The target is a bacterial RloB domain-containing protein.

Target sequence: MASRQLRKTNRTVLIVVEGETEEAFVQHLKRLYYHRGMRLSISLKNAHGHGPQGVISKLKSAIRMADFEQRIAVLDADIALTAEEAKWLRGQRIATIVSTPAVEATLLAILGKPASDATEKCKSALQKCAPGDPTDSRYYEKYFPRATLDAAQARVQVLAALITAVTTE

Starting minibinder: QKLRATIIFFSAEAEKLFEELINELAKKNGVTYEEMLRKVIEDADETYYYVEKELAKKGLSFLIFYSD

This is the structural model for those sequences.
Amino acid sequence: MASRQLRKTNRTVLIVVEGETEEAFVQHLKRLYYHRGMRLSISLKNAHGHGPQGVISKLKSAIRMADFEQRIAVLDADIALTAEEAKWLRGQRIATIVSTPAVEATLLAILGKPASDATEKCKSALQKCAPGDPTDSRYYEKYFPRATLDAAQARVQVLAALITAVTTE
Amino acid sequence: QKLRATIIFFSAEAEKLFEELINELAKKNGVTYEEMLRKVIEDADETYYYVEKELAKKGLSFLIFYSD
């Protein structure tokens, strides 16, 4: 033992996602990559829509109730942050992981499919190649198994960032 | 109290573009690279979100981790 440490608790990570699709996807990543033996405690919260303001409202509520060593907002780029929102996020040292234009583009990229710069076109394209309900955990078990995600990490940097967020002690 | 930050890049391309953007911003603002980098990772500065957005346009990402 090189030195004695007084810290006896896990690293605490807060992740706030914009909506149900992001929540289901991040939960799926947790199921595959995170395990309770890690020195890491993850709180995943869903803002239930309303763009960046919804995410900020959820962050404020969560931070008021507990301390977190790492704070992460998972956002879609299709709704821009205002200057006030950006300032608040930075002042609270909140890191962001941003899908462009939205999470459906990240999912398409994982599947090796082209994505559009329009959110609705990404949603339509995803339904064509991976039909089903992307808010349902079984959807991710079917279309995004571990092997598919492992193969995509080197080329889909948003995916690599999300996996890093749920596995870094 | 000492605060340490680690930046994780997911490719050499992401790291290169990040450094280029920080250098450009440092020159524009009349500060050193290290002063501008500090604003991105430690200060309440909107520069972080500018740099993140520019990388995201190219499918590139980074993640900042804070520690004691």
């Amino acid at each position: 033992m090189a030195s004695r440490q007084l810290r006896k608790t896990n690293r605490t990570v807060l992740i706030v996602v914009e909506g149900e699709t992001e929540e289901a996807f991040v939960q799926h990543l947790k199921r595959l990559y995170y395990h309770r033996g890690m020195r890491l405690s993850i709180s995943l919260k869903n803002a239930h829509g309303h763009g960046p303001q919804g995410v900020i409202s959820k962050l404020k509520s969560a931070i008021r109730m507990a301390d977190f060593e790492q704070r992460i907002a998972v956002l879609d780029a299709d709704i821009a942050l205002t200057a006030e929102e950006a300032k608040w996020l930075r002042g609270q040292r909140i890191a962001t992981i941003v899908s462009t234009p939205a999470v459906e583009a990240t999912l398409l990229a994982i599947l090796g499919k082209p994505a559009s710069d329009a959110t609705e076109k990404c949603k339509s394209a995803l339904q064509k190649c991976a039909p089903g309900d992307p808010t349902d955990s079984r959807y991710y078990e079917k279309y995004f198994p571990r092997a598919t995600l492992d193969a995509a990490q080197a080329r889909v940097q948003v995916l690599a960032a999300l996996i890093t967020a749920v596995t870094t002690e | 109290q000492k605060l340490r930050a680690t930046i994780i890049f997911f490719s050499a391309e992401a790291e290169k573009l990040f450094e280029e953007l920080i250098n450009e911003l440092a020159k524009k603002n009349g500060v050193t690279y290290e002063e501008m980098l500090r604003k991105v990772i430690e200060d309440a500065d909107e520069t972080y979100y500018y740099v993140e957005k520019e990388l995201a346009k190219k499918g590139l990402s980074f993640l900042i981790f804070y520690s004691d």

All structures and outcomes here are computed predictions, not measurements.

Round 1 tries Phe65→Tyr in a binder strand, where the phenylalanine rests against the target's Gln70, Thr164 and Thr168. The substitution is predicted to be neutral, so the parent sequence stays. Tyrosine keeps the Thr168 contact and hydrogen-bonds to the target's Arg11 and Glu169 backbone, but the binder loses backbone-mediated bonds at Phe10 and Tyr49. Gains and losses may cancel.

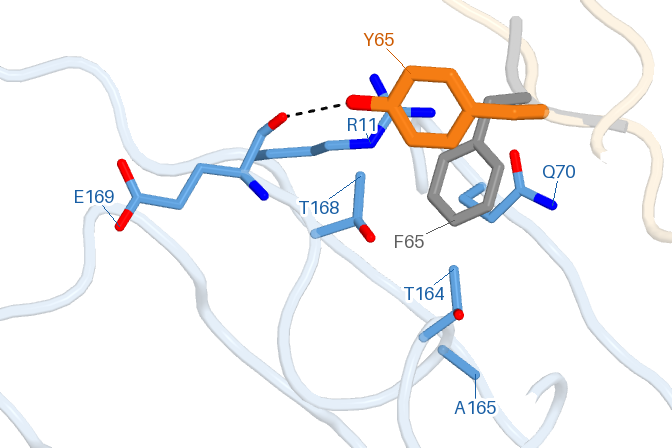
Phe65→Tyr, with the old side chain gray, the new one orange, and target residues including Arg11, Thr168 and Glu169 blue. These views use one predicted model apiece and draw its polar contacts as dashes; the discussion ignores those that don't recur across predictions.

Round 2 pairs Ala14→Gln, at a helix position that grazes the target's Gln157, with Phe65→Asn at that same strand site. Predicted binding is far weaker, and the model finds no reliable placement for the binder. Asparagine may be too small and polar to replace the ring, though the glutamine could also be responsible.

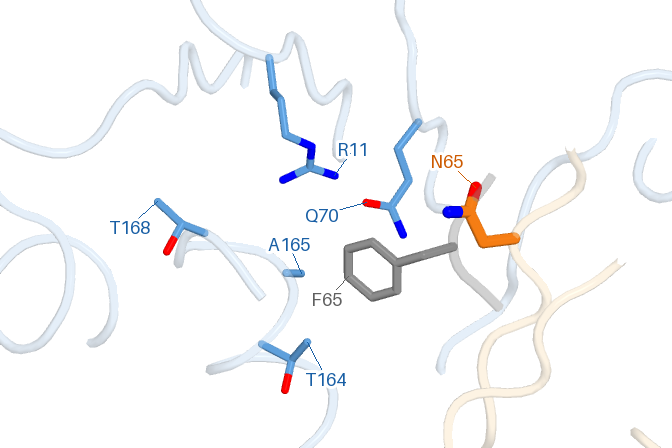
Phe65→Asn near the target's Gln70, Thr164 and Thr168.

Round 3 combines Glu46→Tyr and Leu60→Gln. The glutamate, in the binder's third helix, only brushes the target's Ala83 and Ala86, while the loop leucine leans on its Gln157. By the model, this variant is much less likely to bind. With no dependable structure, added bulk at 46 and lost hydrophobic contact at 60 are both plausible causes.

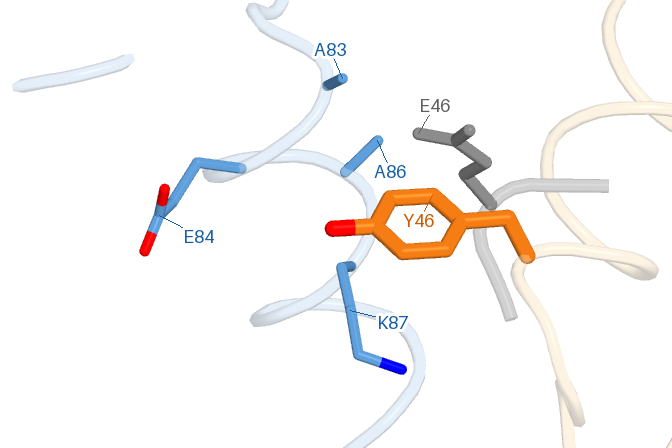
Glu46→Tyr beside the target's Ala83, Ala86 and Lys87.

Round 4 makes Phe10→Thr. This loop phenylalanine lies across the target's Gln157, Ala160, Ala161 and Thr164, and its backbone hydrogen-bonds to Gln157. The substitution is predicted to be strongly deleterious, leaving the binding mode uncertain. Small alanines leave room on a helix face for a broad ring, and threonine probably cannot cover that surface.

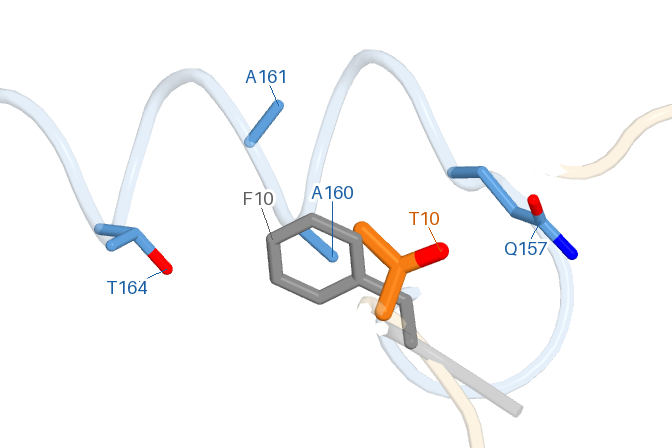
Phe10→Thr at the target's Gln157, Ala160, Ala161 and Thr164.

In round 5, Glu46→Ala shortens the side chain skimming the target's Ala83 and Ala86, and Phe65→Leu replaces the ring against its Gln70, Thr164 and Thr168. The pair is predicted to stabilize the complex and becomes the parent sequence. Ala46 has no consistent target contact, Leu65 keeps only Thr168, and the binder's Phe10 loses its backbone bond. These contacts don't explain the gain, and neither substitution can be credited alone.

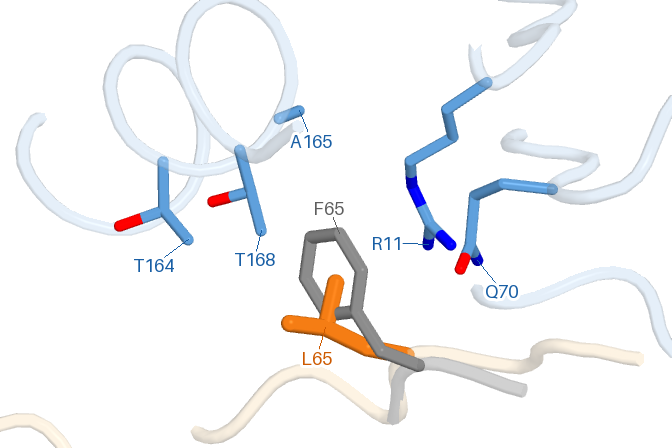
Phe65→Leu among the target's Gln70, Thr164 and Thr168.

Round 6 tests Tyr49→Asp in the third helix. The tyrosine nestles among the target's Leu81, Ala86, Leu89, Arg90 and Thr96 and hydrogen-bonds to its Ile94 backbone. The change is computed to be highly unfavorable. Aspartate makes only glancing contact with Leu81 and Ala86, and the binder's Ile41 loses its backbone bond to the target's Arg90. A short, charged side chain likely leaves this mostly nonpolar pocket unfilled.

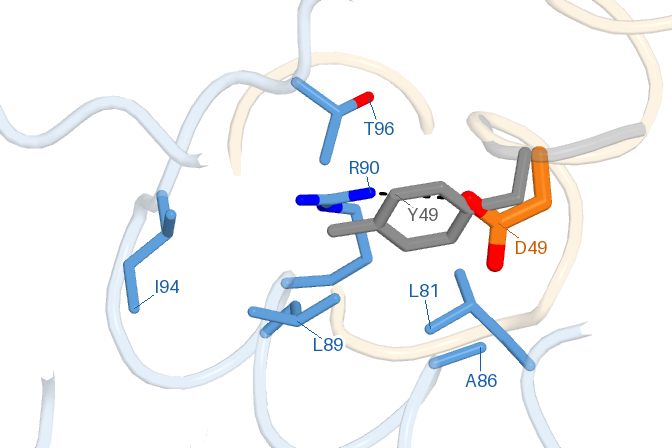
Tyr49→Asp with the target's Leu81, Ala86, Leu89, Arg90 and Thr96.

Round 7 introduces Gly59→Val in a binder loop, where the glycine just reaches the target's Gln157. Predicted binding weakens sharply, and no credible complex emerges. So slight a contact hardly explains this. The loop may need a backbone shape that glycine adopts easily and branched valine resists.

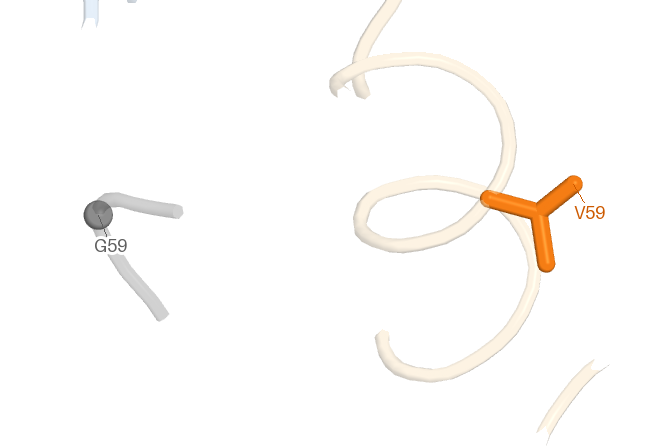
Gly59→Val overlaid on the parent's pose, with no target residue close enough to draw.

Round 8 joins Phe10→His with Gly59→Ser, replacing both the ring on the target's Gln157, Ala160, Ala161 and Thr164 and the glycine near Gln157. Together they are predicted to destabilize the complex severely, and the binder's position is unresolved. Histidine may be too polar for that helix face, or serine may disturb the loop.

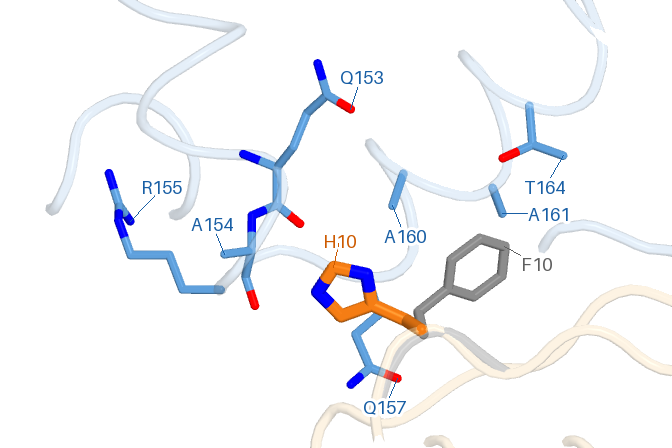
Phe10→His overlaid on the parent's pose, by the target's Gln157, Ala160, Ala161 and Thr164.

Round 9 makes Tyr49→Phe, removing the hydroxyl from the ring that fills the target's Leu81 and Leu89 pocket and bonds to its Ile94 backbone. The variant is more likely to bind, by the model, and takes over as the parent sequence. Phenylalanine gives up the hydrogen bond but still contacts Leu81, Ala86, Leu89, Arg90 and Thr96. Alongside the aspartate result, this suggests that the pocket rewards nonpolar bulk, and that the bond may not repay the cost of burying a hydroxyl.

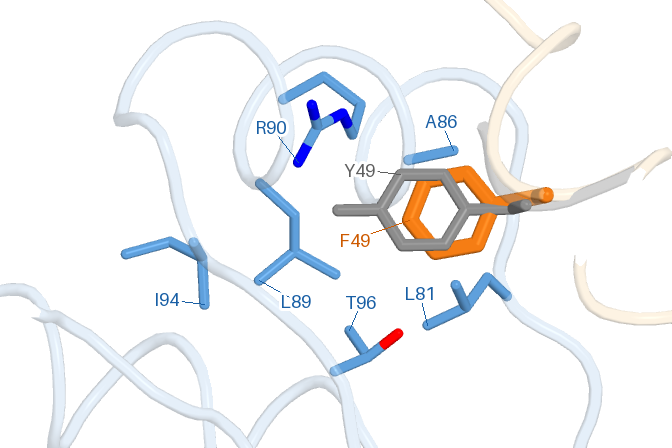
Tyr49→Phe among the target's Leu81, Leu89, Arg90, Ile94 and Thr96.

Round 10 tries Ile64→His, at a strand residue whose backbone hydrogen-bonds to the target's Gln70. Predicted binding is weaker. Histidine bonds to the target's Arg90 instead, and the binder's Tyr48 loses its bonds to the target's Thr96. Isoleucine favors strand geometry, so replacing it may shift the strand at a cost the new bond cannot cover.

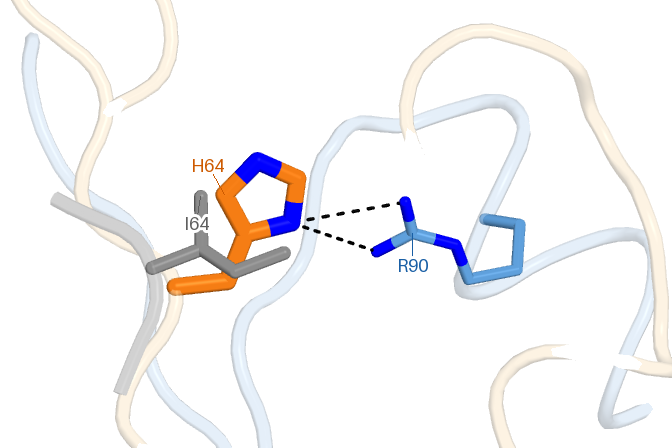
Ile64→His next to the target's Arg90.

In round 11, Leu65→Arg replaces the leucine resting on the target's Thr168. This is predicted to be deleterious. Arginine still reaches Thr168 but brings its positive charge close to the target's Arg11, and the binder's Tyr66 loses its backbone bond to that residue. Charge repulsion is the likely reason.

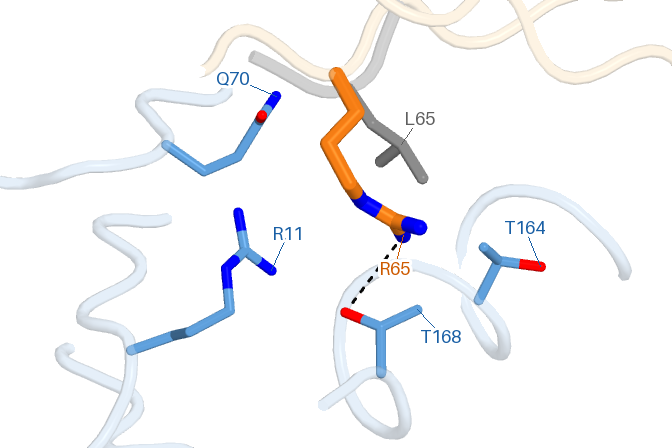
Leu65→Arg near the target's Arg11 and Thr168.

Round 12 couples Tyr48→Glu with Leu65→Ile. The helix tyrosine lies against the target's Arg90 and hydrogen-bonds to both the backbone and side chain of its Thr96, while the leucine touches its Thr168. The combination is computed to be unfavorable. Glu48 makes no lasting contact, and Ile65 merely skims the target's Arg11 and Gln70. The binder's Glu52 trades its bond to Thr96 for a salt bridge with Arg90, one of several rearrangements that apparently fail to offset the losses.

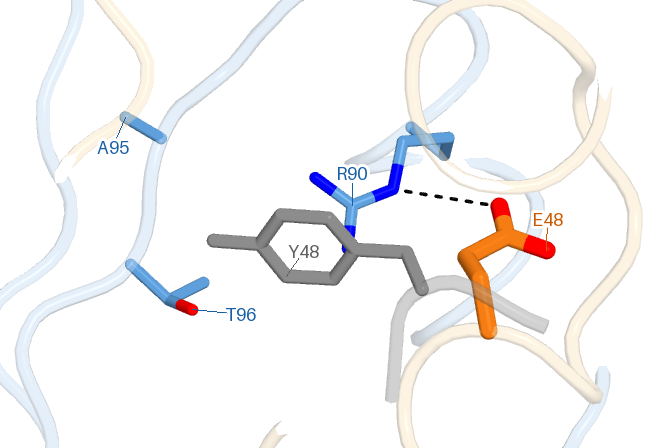
Tyr48→Glu beside the target's Arg90, Ala95 and Thr96.

Round 13 brings Glu52→Asp and Ser61→Val. The helix glutamate hydrogen-bonds to the target's Thr96 and touches its Val98, and the loop serine sits against the target's Gln157, bonding through its backbone. The pair is predicted to be very deleterious and yields no trustworthy structure. Aspartate may fall short of Thr96, or valine may distort the loop.

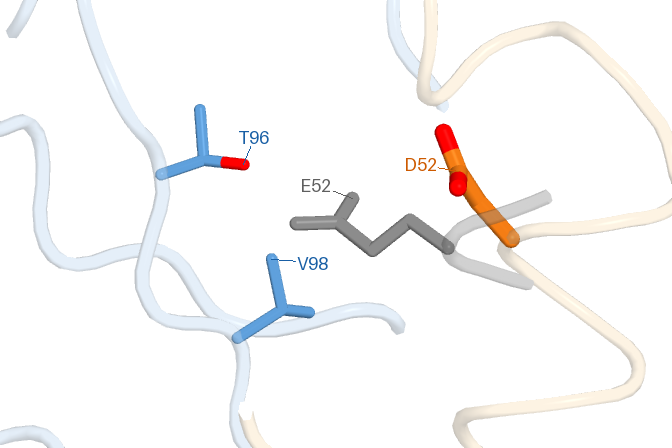
Glu52→Asp overlaid on the parent's pose, near the target's Thr96 and Val98.

Round 14 makes Gln1→Ser, at a terminus with no regular target contact, and Leu63→His, where the strand leucine presses against the target's Ile97 and Thr164. By the model, the binder is far less likely to bind, and it cannot be placed with confidence. A polar ring at a hydrophobic contact is the likelier cause, although it is not tested alone.

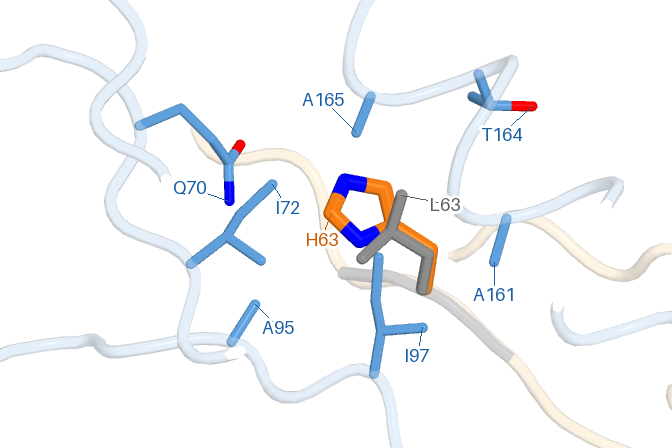
Leu63→His overlaid on the parent's pose, near the target's Ile97, Ala161 and Thr164.

Round 15 tries Phe10→Leu with Leu63→Met, changing the binder residues that cover the target's helix from Gln157 to Thr164 and its neighboring Ile97. Predicted binding is much weaker, with no well-defined complex. Both replacements are hydrophobic, so shape probably matters at one or both sites.

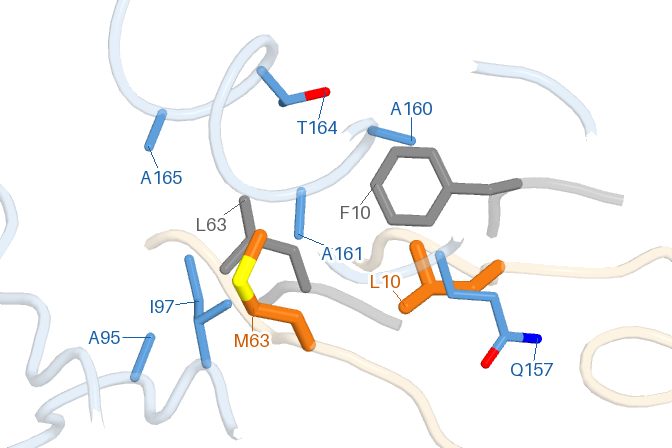
Phe10→Leu and Leu63→Met with the target's Ile97, Gln157, Ala161 and Thr164.

In round 16, Ser11→Ala removes a loop hydroxyl that hydrogen-bonds to the target's Gln157. The substitution is predicted to destabilize the complex. Alanine hardly reaches Gln157, and no other contact is lost, which points to the missing bond as the cause.

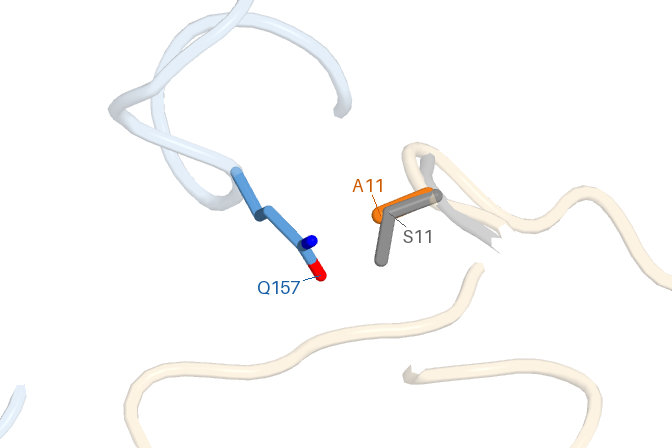
Ser11→Ala beside the target's Gln157.

Round 17 combines Phe49→His, in the target's Leu81 and Leu89 pocket, with Tyr66→Gln. The strand tyrosine lies on the target's Arg93, hydrogen-bonds to its Arg90, and bonds through its backbone to Arg11 and Gln70. The result is computed to be strongly unfavorable, and the docking is uncertain. Histidine may be too polar for the pocket, and glutamine has no ring to lay against Arg93, so either could contribute.

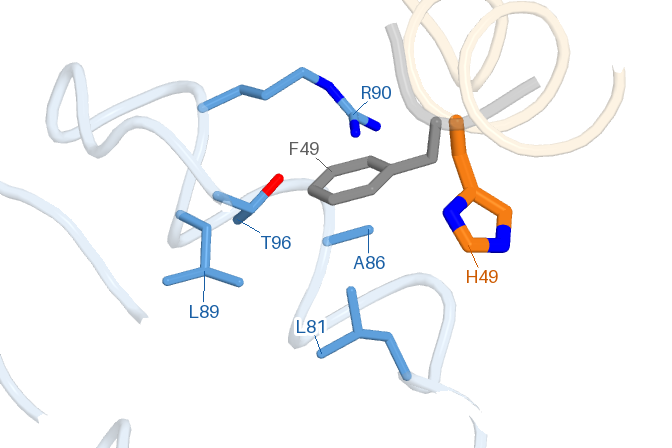
Phe49→His among the target's Leu81, Ala86, Leu89, Arg90 and Thr96.

Round 18 pairs Phe10→Asn with Tyr48→Glu, removing the rings on the target's Gln157 to Thr164 helix face and at its Arg90 and Thr96. Predicted binding falls steeply, and no convincing arrangement is found. The round 12 variant still docks with Glu48, which hints that losing Phe10 does much of the damage.

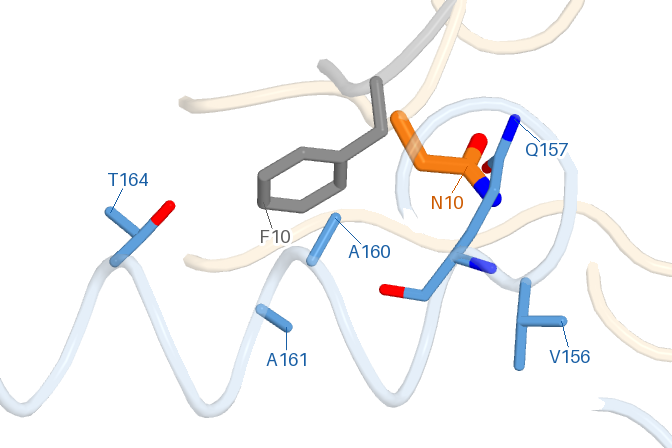
Phe10→Asn overlaid on the parent's pose, by the target's Gln157, Ala160, Ala161 and Thr164.

The best design carries Glu46→Ala, Phe65→Leu and Tyr49→Phe. Its predicted binding is far stronger than that of the starting design, and its interface is modelled with confidence.

Final sequence: QKLRATIIFFSAEAEKLFEELINELAKKNGVTYEEMLRKVIEDADATYFYVEKELAKKGLSFLILYSD

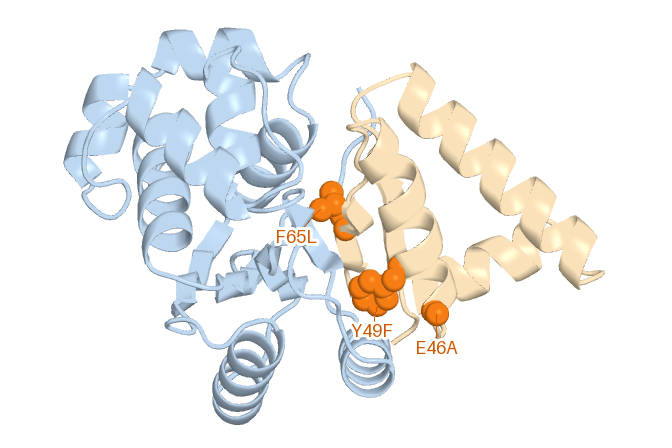
The whole final complex, with the target pale blue, the binder pale orange, and side chains that differ from the start as orange spheres.

Against this target, the predictions favor two nonpolar aromatic anchors on the binder: Phe49 in the pocket around the target's Leu81 and Leu89, and Phe10 on the helix face at its Ala160 and Ala161. They also favor the binder's Ser11 bonding to the target's Gln157, Gly59 in the nearby loop, and Ile64 in the strand. An uncharged residue suits binder position 65, with leucine there and alanine at 46 favored as a pair. The binder's Tyr48 and Glu52 at the target's Thr96, Leu60 and Ser61 at Gln157, Leu63 at Ile97, and Tyr66 at Arg90 and Arg93 look worth keeping, though each is changed only in combination. The predictions argue against small or polar replacements for either anchor, positive charge beside the target's Arg11, and adding hydrogen bonds at the expense of existing contacts.